The target is a thioredoxin domain-containing protein from ants (Formicidae).

Target sequence: MRYAKYLGFLNVTTALVYYYYIFGNVIAAADDDSNRNFERMYKWRNLQKGFQEAKIYKKPIFLLIHKPGCPTCEKLKPKFTNSIKILNLSQYFVMVGMKKDEIPAQDEAKFQPDGTYVPRILFFTPDGEFMKDVYNHHQKADDKYKYFYNSTSQIIDSMILALAHVPKNDILDDKRR

Starting minibinder: MEEERKMLEKMLRHAEDPEIRMLLEMMLGIMDLMEEQNASEGERRVARILARDAIDFAQRDPGVRRALAQ

This is the structural model for those sequences.
Amino acid sequence: MRYAKYLGFLNVTTALVYYYYIFGNVIAAADDDSNRNFERMYKWRNLQKGFQEAKIYKKPIFLLIHKPGCPTCEKLKPKFTNSIKILNLSQYFVMVGMKKDEIPAQDEAKFQPDGTYVPRILFFTPDGEFMKDVYNHHQKADDKYKYFYNSTSQIIDSMILALAHVPKNDILDDKRR
Amino acid sequence: MEEERKMLEKMLRHAEDPEIRMLLEMMLGIMDLMEEQNASEGERRVARILARDAIDFAQRDPGVRRALAQ
């Protein structure tokens, strides 16, 4: 009731993000705490297979660039494994994991648009084009590290923004994957 | 989107759980907002996804289950 009264002051995208935040809270409240770790439910692809799959199924790409032993990468891990909101959204993406030292030499600029730091989350269209306008828009985010995320809400905001920027087609209703 | 709107309206008429009712009302409100603001193709796509998620979740409501079983 009270949440519906505030929708009229929002643009559509903000209302969708707000709705998804509320929906995730309701889902979490209905969960009996039995599945707080969702790590095994993610299907992480390597770079080559991920970009091929995205083109075939016309899904956007969520690319995580990381490095073994990186403390900030280890802080990011619980954001995935304890968030049903991120897990649910991940079904509409091709989730790709890549180690920093595995970035192809000819593609360093493509995967490092604002520097060489890790962890980095980048979004691509189904055709493999970088979505430069999908970054961490949080007011307190550091302008030097546009693709660095440190909370589930920051990641969720960008995932919804990426879905809204996918070129026209019907592939987003193919949840069956 | 018209299919999703019709289903959401049906579910809202029968839903008993206050949280499920809130979710259904919010999604219908977003659909109204999208018409009012002439939402983009991408925004409509995201809304369709979220509406389908709400429809799937709302089926746990006893009133909704009875209505869908006829």
């Amino acid at each position: 009731m009270r949440y519906a009264k505030y929708l009229g002051f929002l643009n559509v995208t903000t209302a969708l993000v707000y709705y998804y935040y509320i929906f995730g809270n309701v889902i979490a409240a209905a969960d009996d705490d039995s599945n707080r770790n969702f790590e095994r439910m993610y299907k992480w692809r390597n770079l080559q297979k991920g970009f091929q799959e995205a083109k075939i199924y016309k899904k956007p790409i969520f690319l995580l660039i990381h490095k073994p032993g990186c403390p900030t990468c280890e802080k990011l891990k619980p954001k995935f494994t304890n968030s049903i909101k991120i897990l649910n959204l991940s079904q509409y993406f091709v989730m790709v994991g890549m180690k920093k030292d595995e970035i192809p030499a000819q593609d360093e600029a493509k995967f490092q648009p604002d520097g060489t730091y890790v962890p980095r989350i980048l979004f691509f269209t189904p055709d493999g084009e970088f979505m430069k306008d999908v970054y961490n828009h949080h007011q307190k985010a550091d302008d030097k590290y546009k693709y660095f995320y440190n909370s589930t809400s920051q990641i969720i905001d960008s995932m919804i923004l990426a879905l809204a920027h996918v070129p026209k087609n019907d592939i987003l209703d193919d949840k069956r994957r | 989107m018209e299919e999703e709107r019709k289903m959401l309206e049906k579910m809202l008429r029968h839903a008993e759980d206050p949280e499920i009712r809130m979710l259904l009302e919010m999604m219908l409100g977003i659909m109204d907002l999208m018409e009012e603001q002439n939402a983009s193709e991408g925004e409509r796509r995201v809304a369709r996804i979220l509406a389908r998620d709400a429809i799937d979740f709302a089926q746990r409501d006893p009133g909704v289950r009875r209505a869908l079983a006829q």

All structures and binding effects here are computed predictions, not experimental measurements.

If Val46Met goes into the binder, is the complex predicted to be more or less stable? About equally stable. On the binder's third helix, valine and methionine both rest against the target's Leu16, so the longer chain seems to add little. The starting design remains the parent sequence, the best so far, on which each mutant is built.

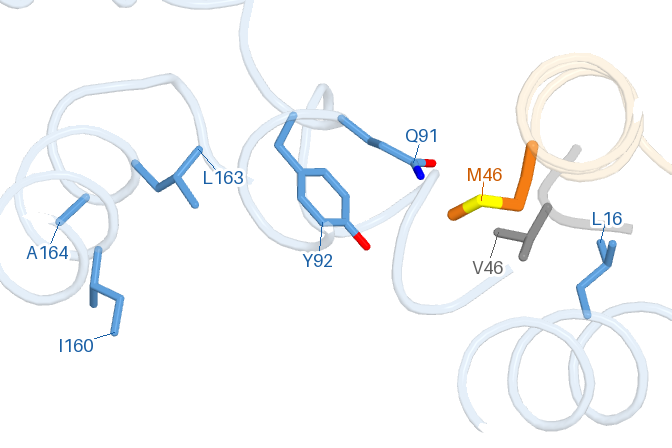
Val46Met near target Leu16 and Leu163, with the old side chain gray, the new one orange and target residues blue. Dashes in these pictures mark polar contacts in a single prediction; the discussion ignores those that don't recur across predictions.

Does the Ile49Arg mutant retain less predicted affinity than the parent sequence? Yes, it retains less, and is dropped. This third-helix isoleucine has no steady partner on the target, and the arginine mutant cannot be placed reliably, so contacts do not explain the loss.

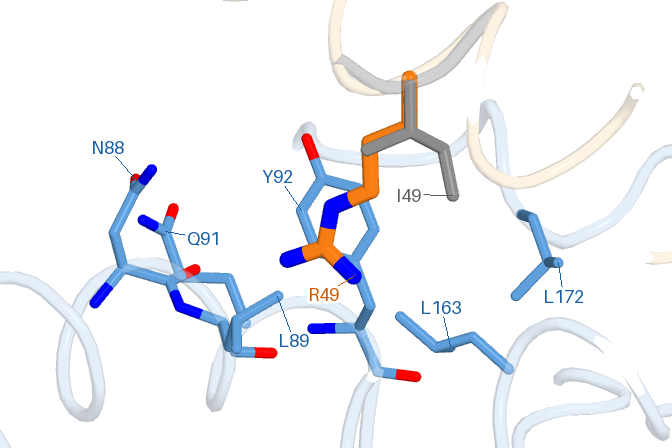
Ile49Arg overlaid on the parent pose, near target Tyr92, Leu163 and Leu172.

Do Glu25Asp and Ile49Glu together disrupt the modelled association? No, it is essentially unaffected, and the parent sequence stays. The binder shifts, and its second-helix residue 25 goes from grazing the target's Met1 to grazing Arg2, Tyr3 and Ala4. Binder position 49 still lacks a steady partner, which may be why an acid is tolerated.

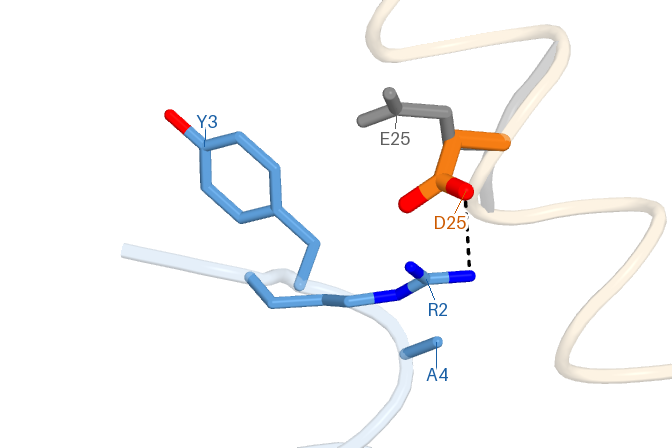
Glu25Asp near target Arg2, Tyr3 and Ala4, with the old binder overlaid on the new pose.

True or false: the mutant with Glu41Asp and Arg48Phe is predicted to bind less tightly than the parent sequence. False; it binds far more tightly in the model, and both changes carry forward. Neither third-helix position had a steady contact. Now the shorter acid forms a salt bridge with the target's Lys168, and the phenyl ring meets its nonpolar Leu172. Binder Glu36 also reaches target Met1. Either change, or both, could account for the gain.

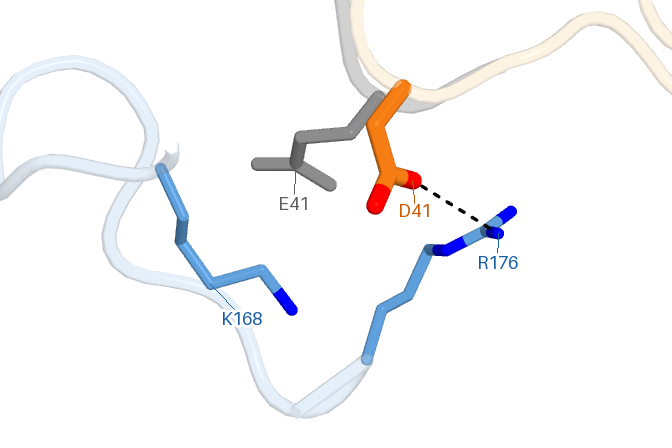
Glu41Asp with target Lys168 and Arg176.

With Gly29Ile and Met34Val in the second helix, is the computed complex more or less stable? Much less stable, so neither is kept. Isoleucine presses against the target's Leu7, which glycine only brushed, while valine nearly loses methionine's hold on target Val12. Other contacts along the helix rearrange too, so added bulk or lost reach could be responsible.

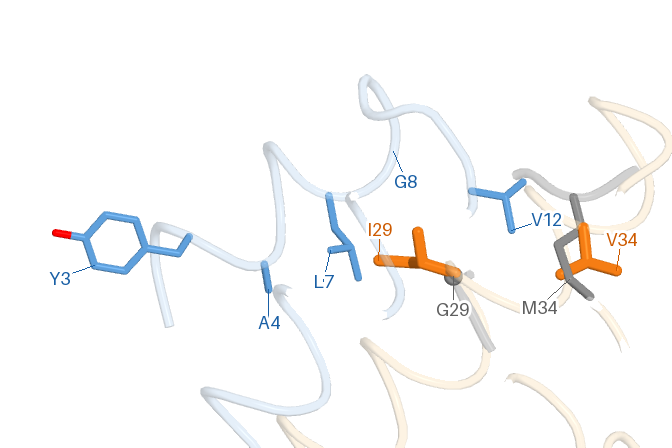
Gly29Ile and Met34Val with target Tyr3, Leu7 and Val12.

Does the Leu50Phe mutant retain less predicted affinity than the parent sequence? No, it holds far more, and becomes the parent sequence. Leucine, midway along the third helix, touches the target's Tyr19 and Tyr20. Phenylalanine keeps both and adds target Leu16 and Ile160, suggesting that its larger ring fills a hydrophobic hollow that leucine leaves partly empty.

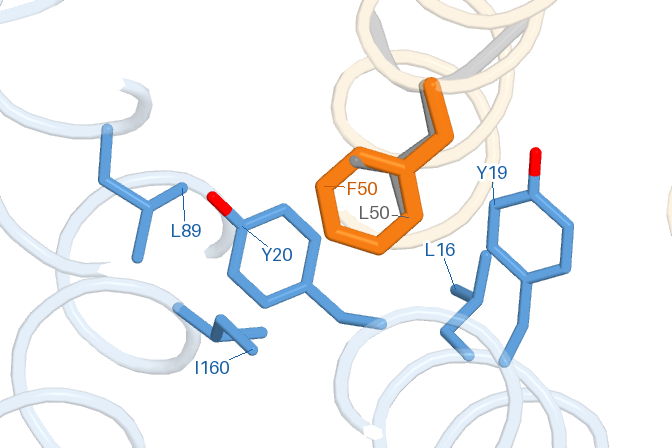
Leu50Phe among target Leu16, Tyr19, Tyr20 and Ile160.

Do Glu19Val, Leu33Ile, Gly42Trp and Arg60Tyr disrupt the predicted association? Yes, severely, and all are discarded. In the parent sequence, Glu19 and Leu33 lie against the target's Val26 and Val12, while binder Gly42 and Arg60 skim its Ala164 and Ala30. The mutant has no dependable placement. Tryptophan might crowd the space beside glycine, but no single change can be blamed.

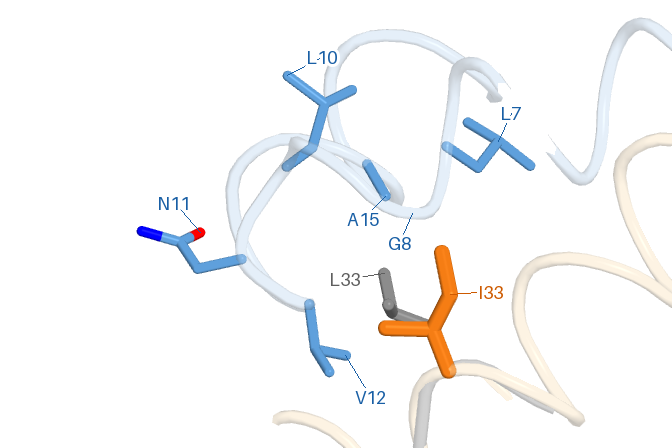
Leu33Ile overlaid on the parent pose, near target Leu7, Val12 and Ala15.

True or false: the Met27Trp mutant is expected to bind less tightly than the parent sequence. True, by a wide margin, so methionine stays. It leans from the second helix onto the target's Tyr19, and with tryptophan no convincing arrangement emerges. A rigid double ring probably cannot fit where the flexible chain does.

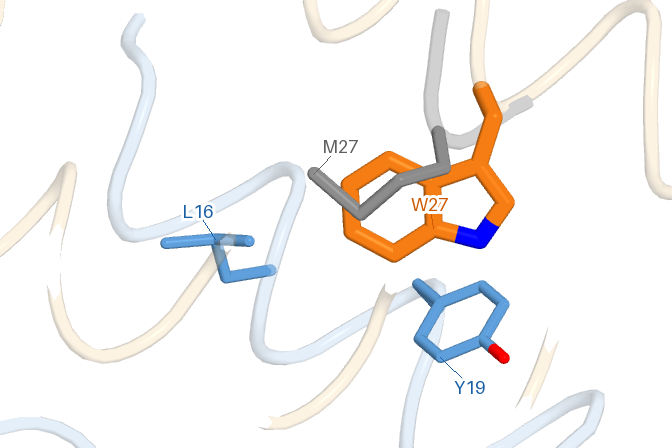
Met27Trp with target Leu16 and Tyr19.

If Met34Gln goes into the binder, is the modelled complex more or less stable? Far less stable, and the change is dropped. Methionine covers the target's Val12, whereas the glutamine mutant's placement is uncertain. Glutamine is similar in length but polar; together with the earlier valine mutant, this suggests a need for both reach and nonpolar character.

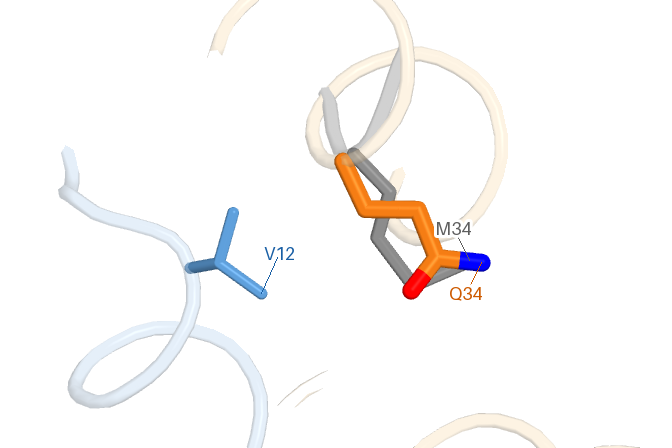
Met34Gln overlaid on the parent pose, beside target Val12.

Does the mutant with Gly29Ala, Ile30Val, Leu33Met and Phe48Arg retain less predicted affinity? Yes, much less, and the parent sequence stands. Binder Ile30 touches the target's Leu7, Ala15, Leu16 and Tyr19, but valine keeps only Leu16. Methionine spreads beyond target Val12 to its neighbours, alanine meets target Tyr3, and arginine bonds to the backbone of target Asp173, replacing a phenylalanine that by now has no steady partner. Thinner packing at binder position 30 may outweigh these additions, though it is not tested alone.

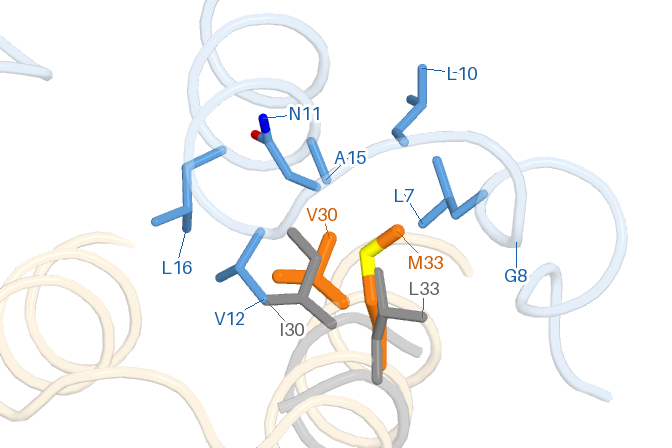
Leu33Met and Ile30Val with target Leu7, Val12, Ala15 and Leu16.

Do Glu19Ile and Phe50Ile disrupt the computed association? Yes, badly, and neither is kept. The mutant finds no reliable position on the target. Losing the ring that spans target Leu16, Tyr19, Tyr20 and Ile160 is a plausible cause, although replacing binder Glu19 beside target Val26 may also matter.

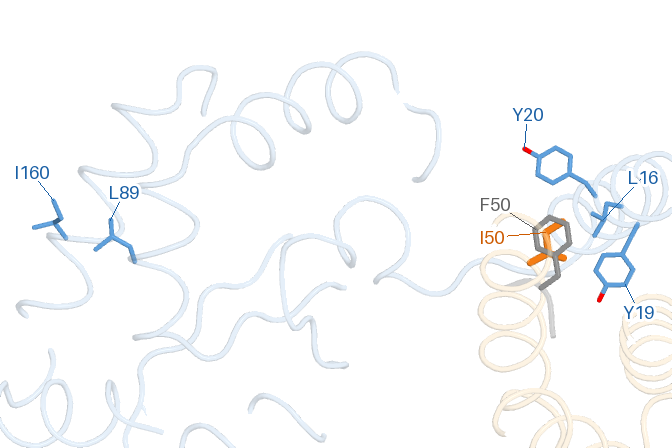
Phe50Ile among target Leu16, Tyr19, Tyr20 and Ile160.

True or false: Gln37Val, Arg44Tyr, Phe48Arg and Gln59Lys together loosen predicted binding. False; they tighten it, and this mutant becomes the parent sequence. At two previously unengaged third-helix positions, tyrosine lies against the target's Arg176 and Arg177, and arginine donates a hydrogen bond to the backbone of its Leu172. Valine gives up glutamine's bond to the backbone of target Leu10 and only grazes Val12, while lysine finds no partner. The new hold on the target's tail may explain the net gain.

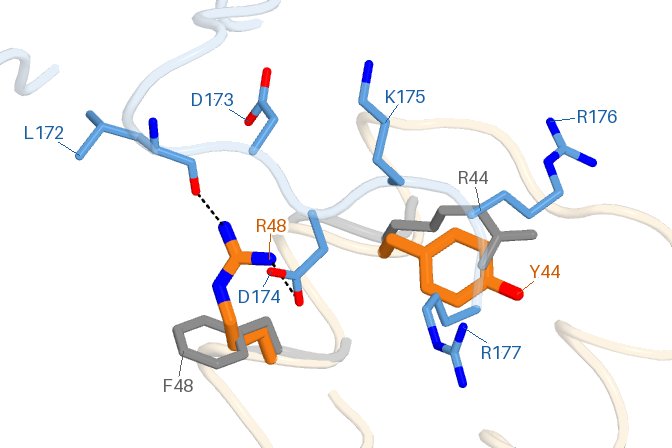
Phe48Arg and Arg44Tyr with target Leu172, Arg176 and Arg177.

If Leu23Trp goes into the second helix, is the predicted complex more or less stable? Much less stable, so leucine stays. Both side chains touch the target's Tyr19, Ile22, Phe23 and Val26. With tryptophan, however, the binder gains contacts around target Tyr3 and loses others at Val26, Tyr92 and Leu163, as though the bulky ring levers it out of place.

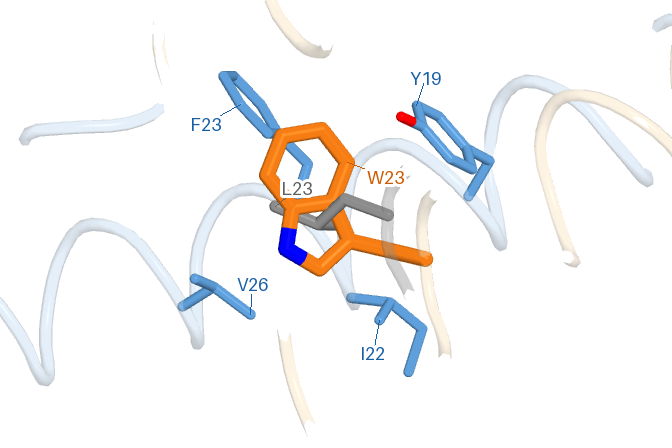
Leu23Trp among target Tyr19, Ile22, Phe23 and Val26.

Does the Asp32Trp mutant retain less computed affinity than the parent sequence? No, it retains about the same, and is not adopted. The second-helix aspartate only brushes the target's Arg2, while tryptophan covers its Met1, Tyr3, Ala4 and Leu7. Extra contact with this end of the target apparently counts for little.

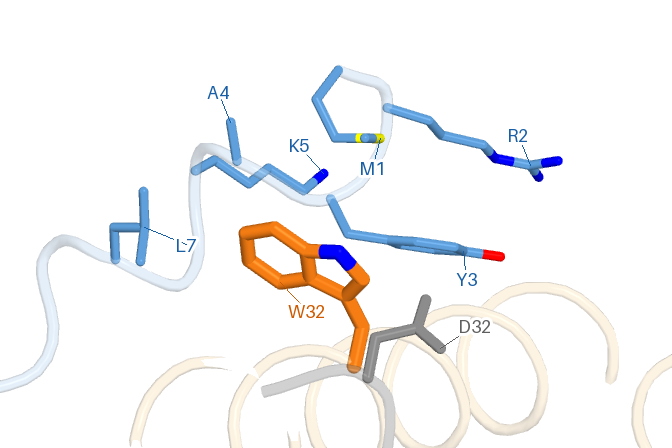
Asp32Trp with target Met1, Tyr3, Ala4 and Leu7.

Do Glu19Asp, Asp41Glu, Tyr44Arg and Ile49Met disrupt the modelled association? Yes, it weakens, and the parent sequence stays. The swapped acids keep their respective partners, target Val26 and Lys168, and methionine adds target Leu172 to the Tyr92 and Leu163 that isoleucine now touches. Arginine loses tyrosine's contacts with target Arg176 and Arg177, perhaps through charge repulsion. That is a plausible cause, though binder Asp53 also loses packing against target Tyr92.

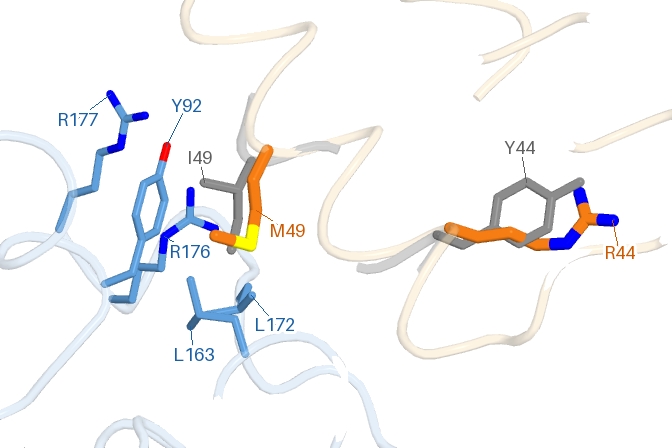
Ile49Met and Tyr44Arg with target Tyr92, Leu163, Arg176 and Arg177.

True or false: the mutant with Glu25Lys and Arg45Glu is predicted to bind less tightly than the parent sequence. True, far less tightly, and it is set aside. Binder position 25 has little contact either way. The binder's Arg45, however, bonds to the backbone of target Leu163 and Val166 and forms a salt bridge with Asp173. Glutamate can do neither and merely skims target Lys168, making this reversal the likelier cause.

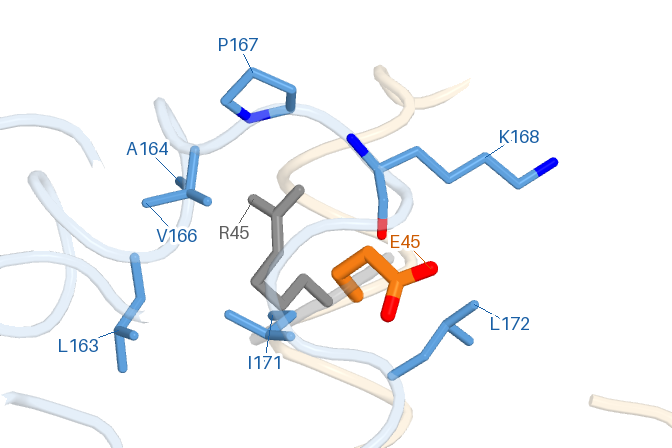
Arg45Glu with target Leu163, Val166 and Lys168.

With Asn38Trp and Phe57Met, is the computed complex more or less stable? Less stable, and neither is kept. In the binder's loop, asparagine grazes target Arg176, and tryptophan finds no steady partner. On the third helix, methionine keeps phenylalanine's contacts with target Val26 and Ile27 but misses Ala30, so the broad ring may suit this nonpolar patch better.

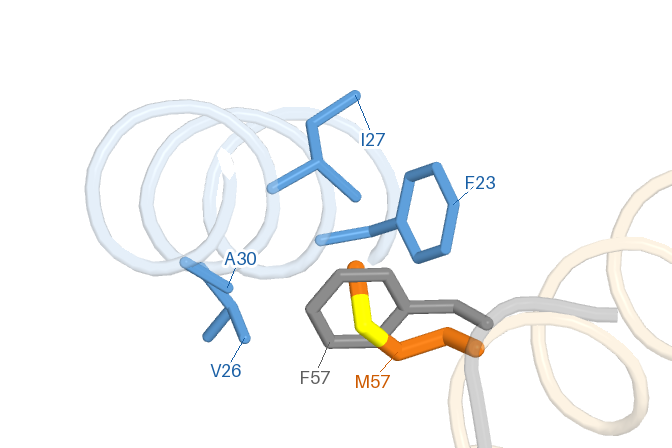
Phe57Met with target Val26, Ile27 and Ala30.

Which design ranks best overall? The one carrying Gln37Val, Glu41Asp, Arg44Tyr, Leu50Phe and Gln59Lys, with position 48 back to arginine. It is predicted to bind far better than the start, through a confidently modelled interface.

Its sequence: MEEERKMLEKMLRHAEDPEIRMLLEMMLGIMDLMEEVNASDGEYRVARIFARDAIDFAKRDPGVRRALAQ

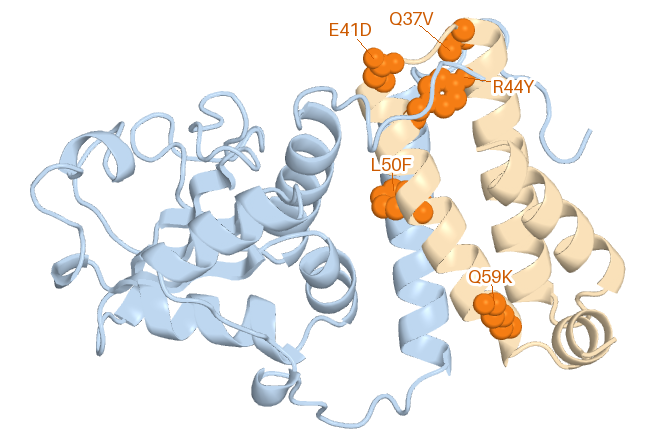
The final complex, with the target pale blue, the binder pale orange and side chains that differ from the start as orange spheres.

What does this target want from a binder? The predictions favor a closely fitted nonpolar face against the target helix running from Val12 to Ala30. On the binder, that means an aromatic ring at 50 and probably 57, leucine at 23, flexible methionines at 27 and 34, and probably isoleucine at 30. Toward the target's charged tail, they favor a binder with an acid at 41, tyrosine at 44, and arginine at 45 and perhaps 48, although these preferences come from combined changes.

The predictions argue against tryptophan at binder positions 23 and 27, a polar or short residue at 34, an acid at 45 and arginine at 49. They offer little reward for simply covering more of the target's first few residues.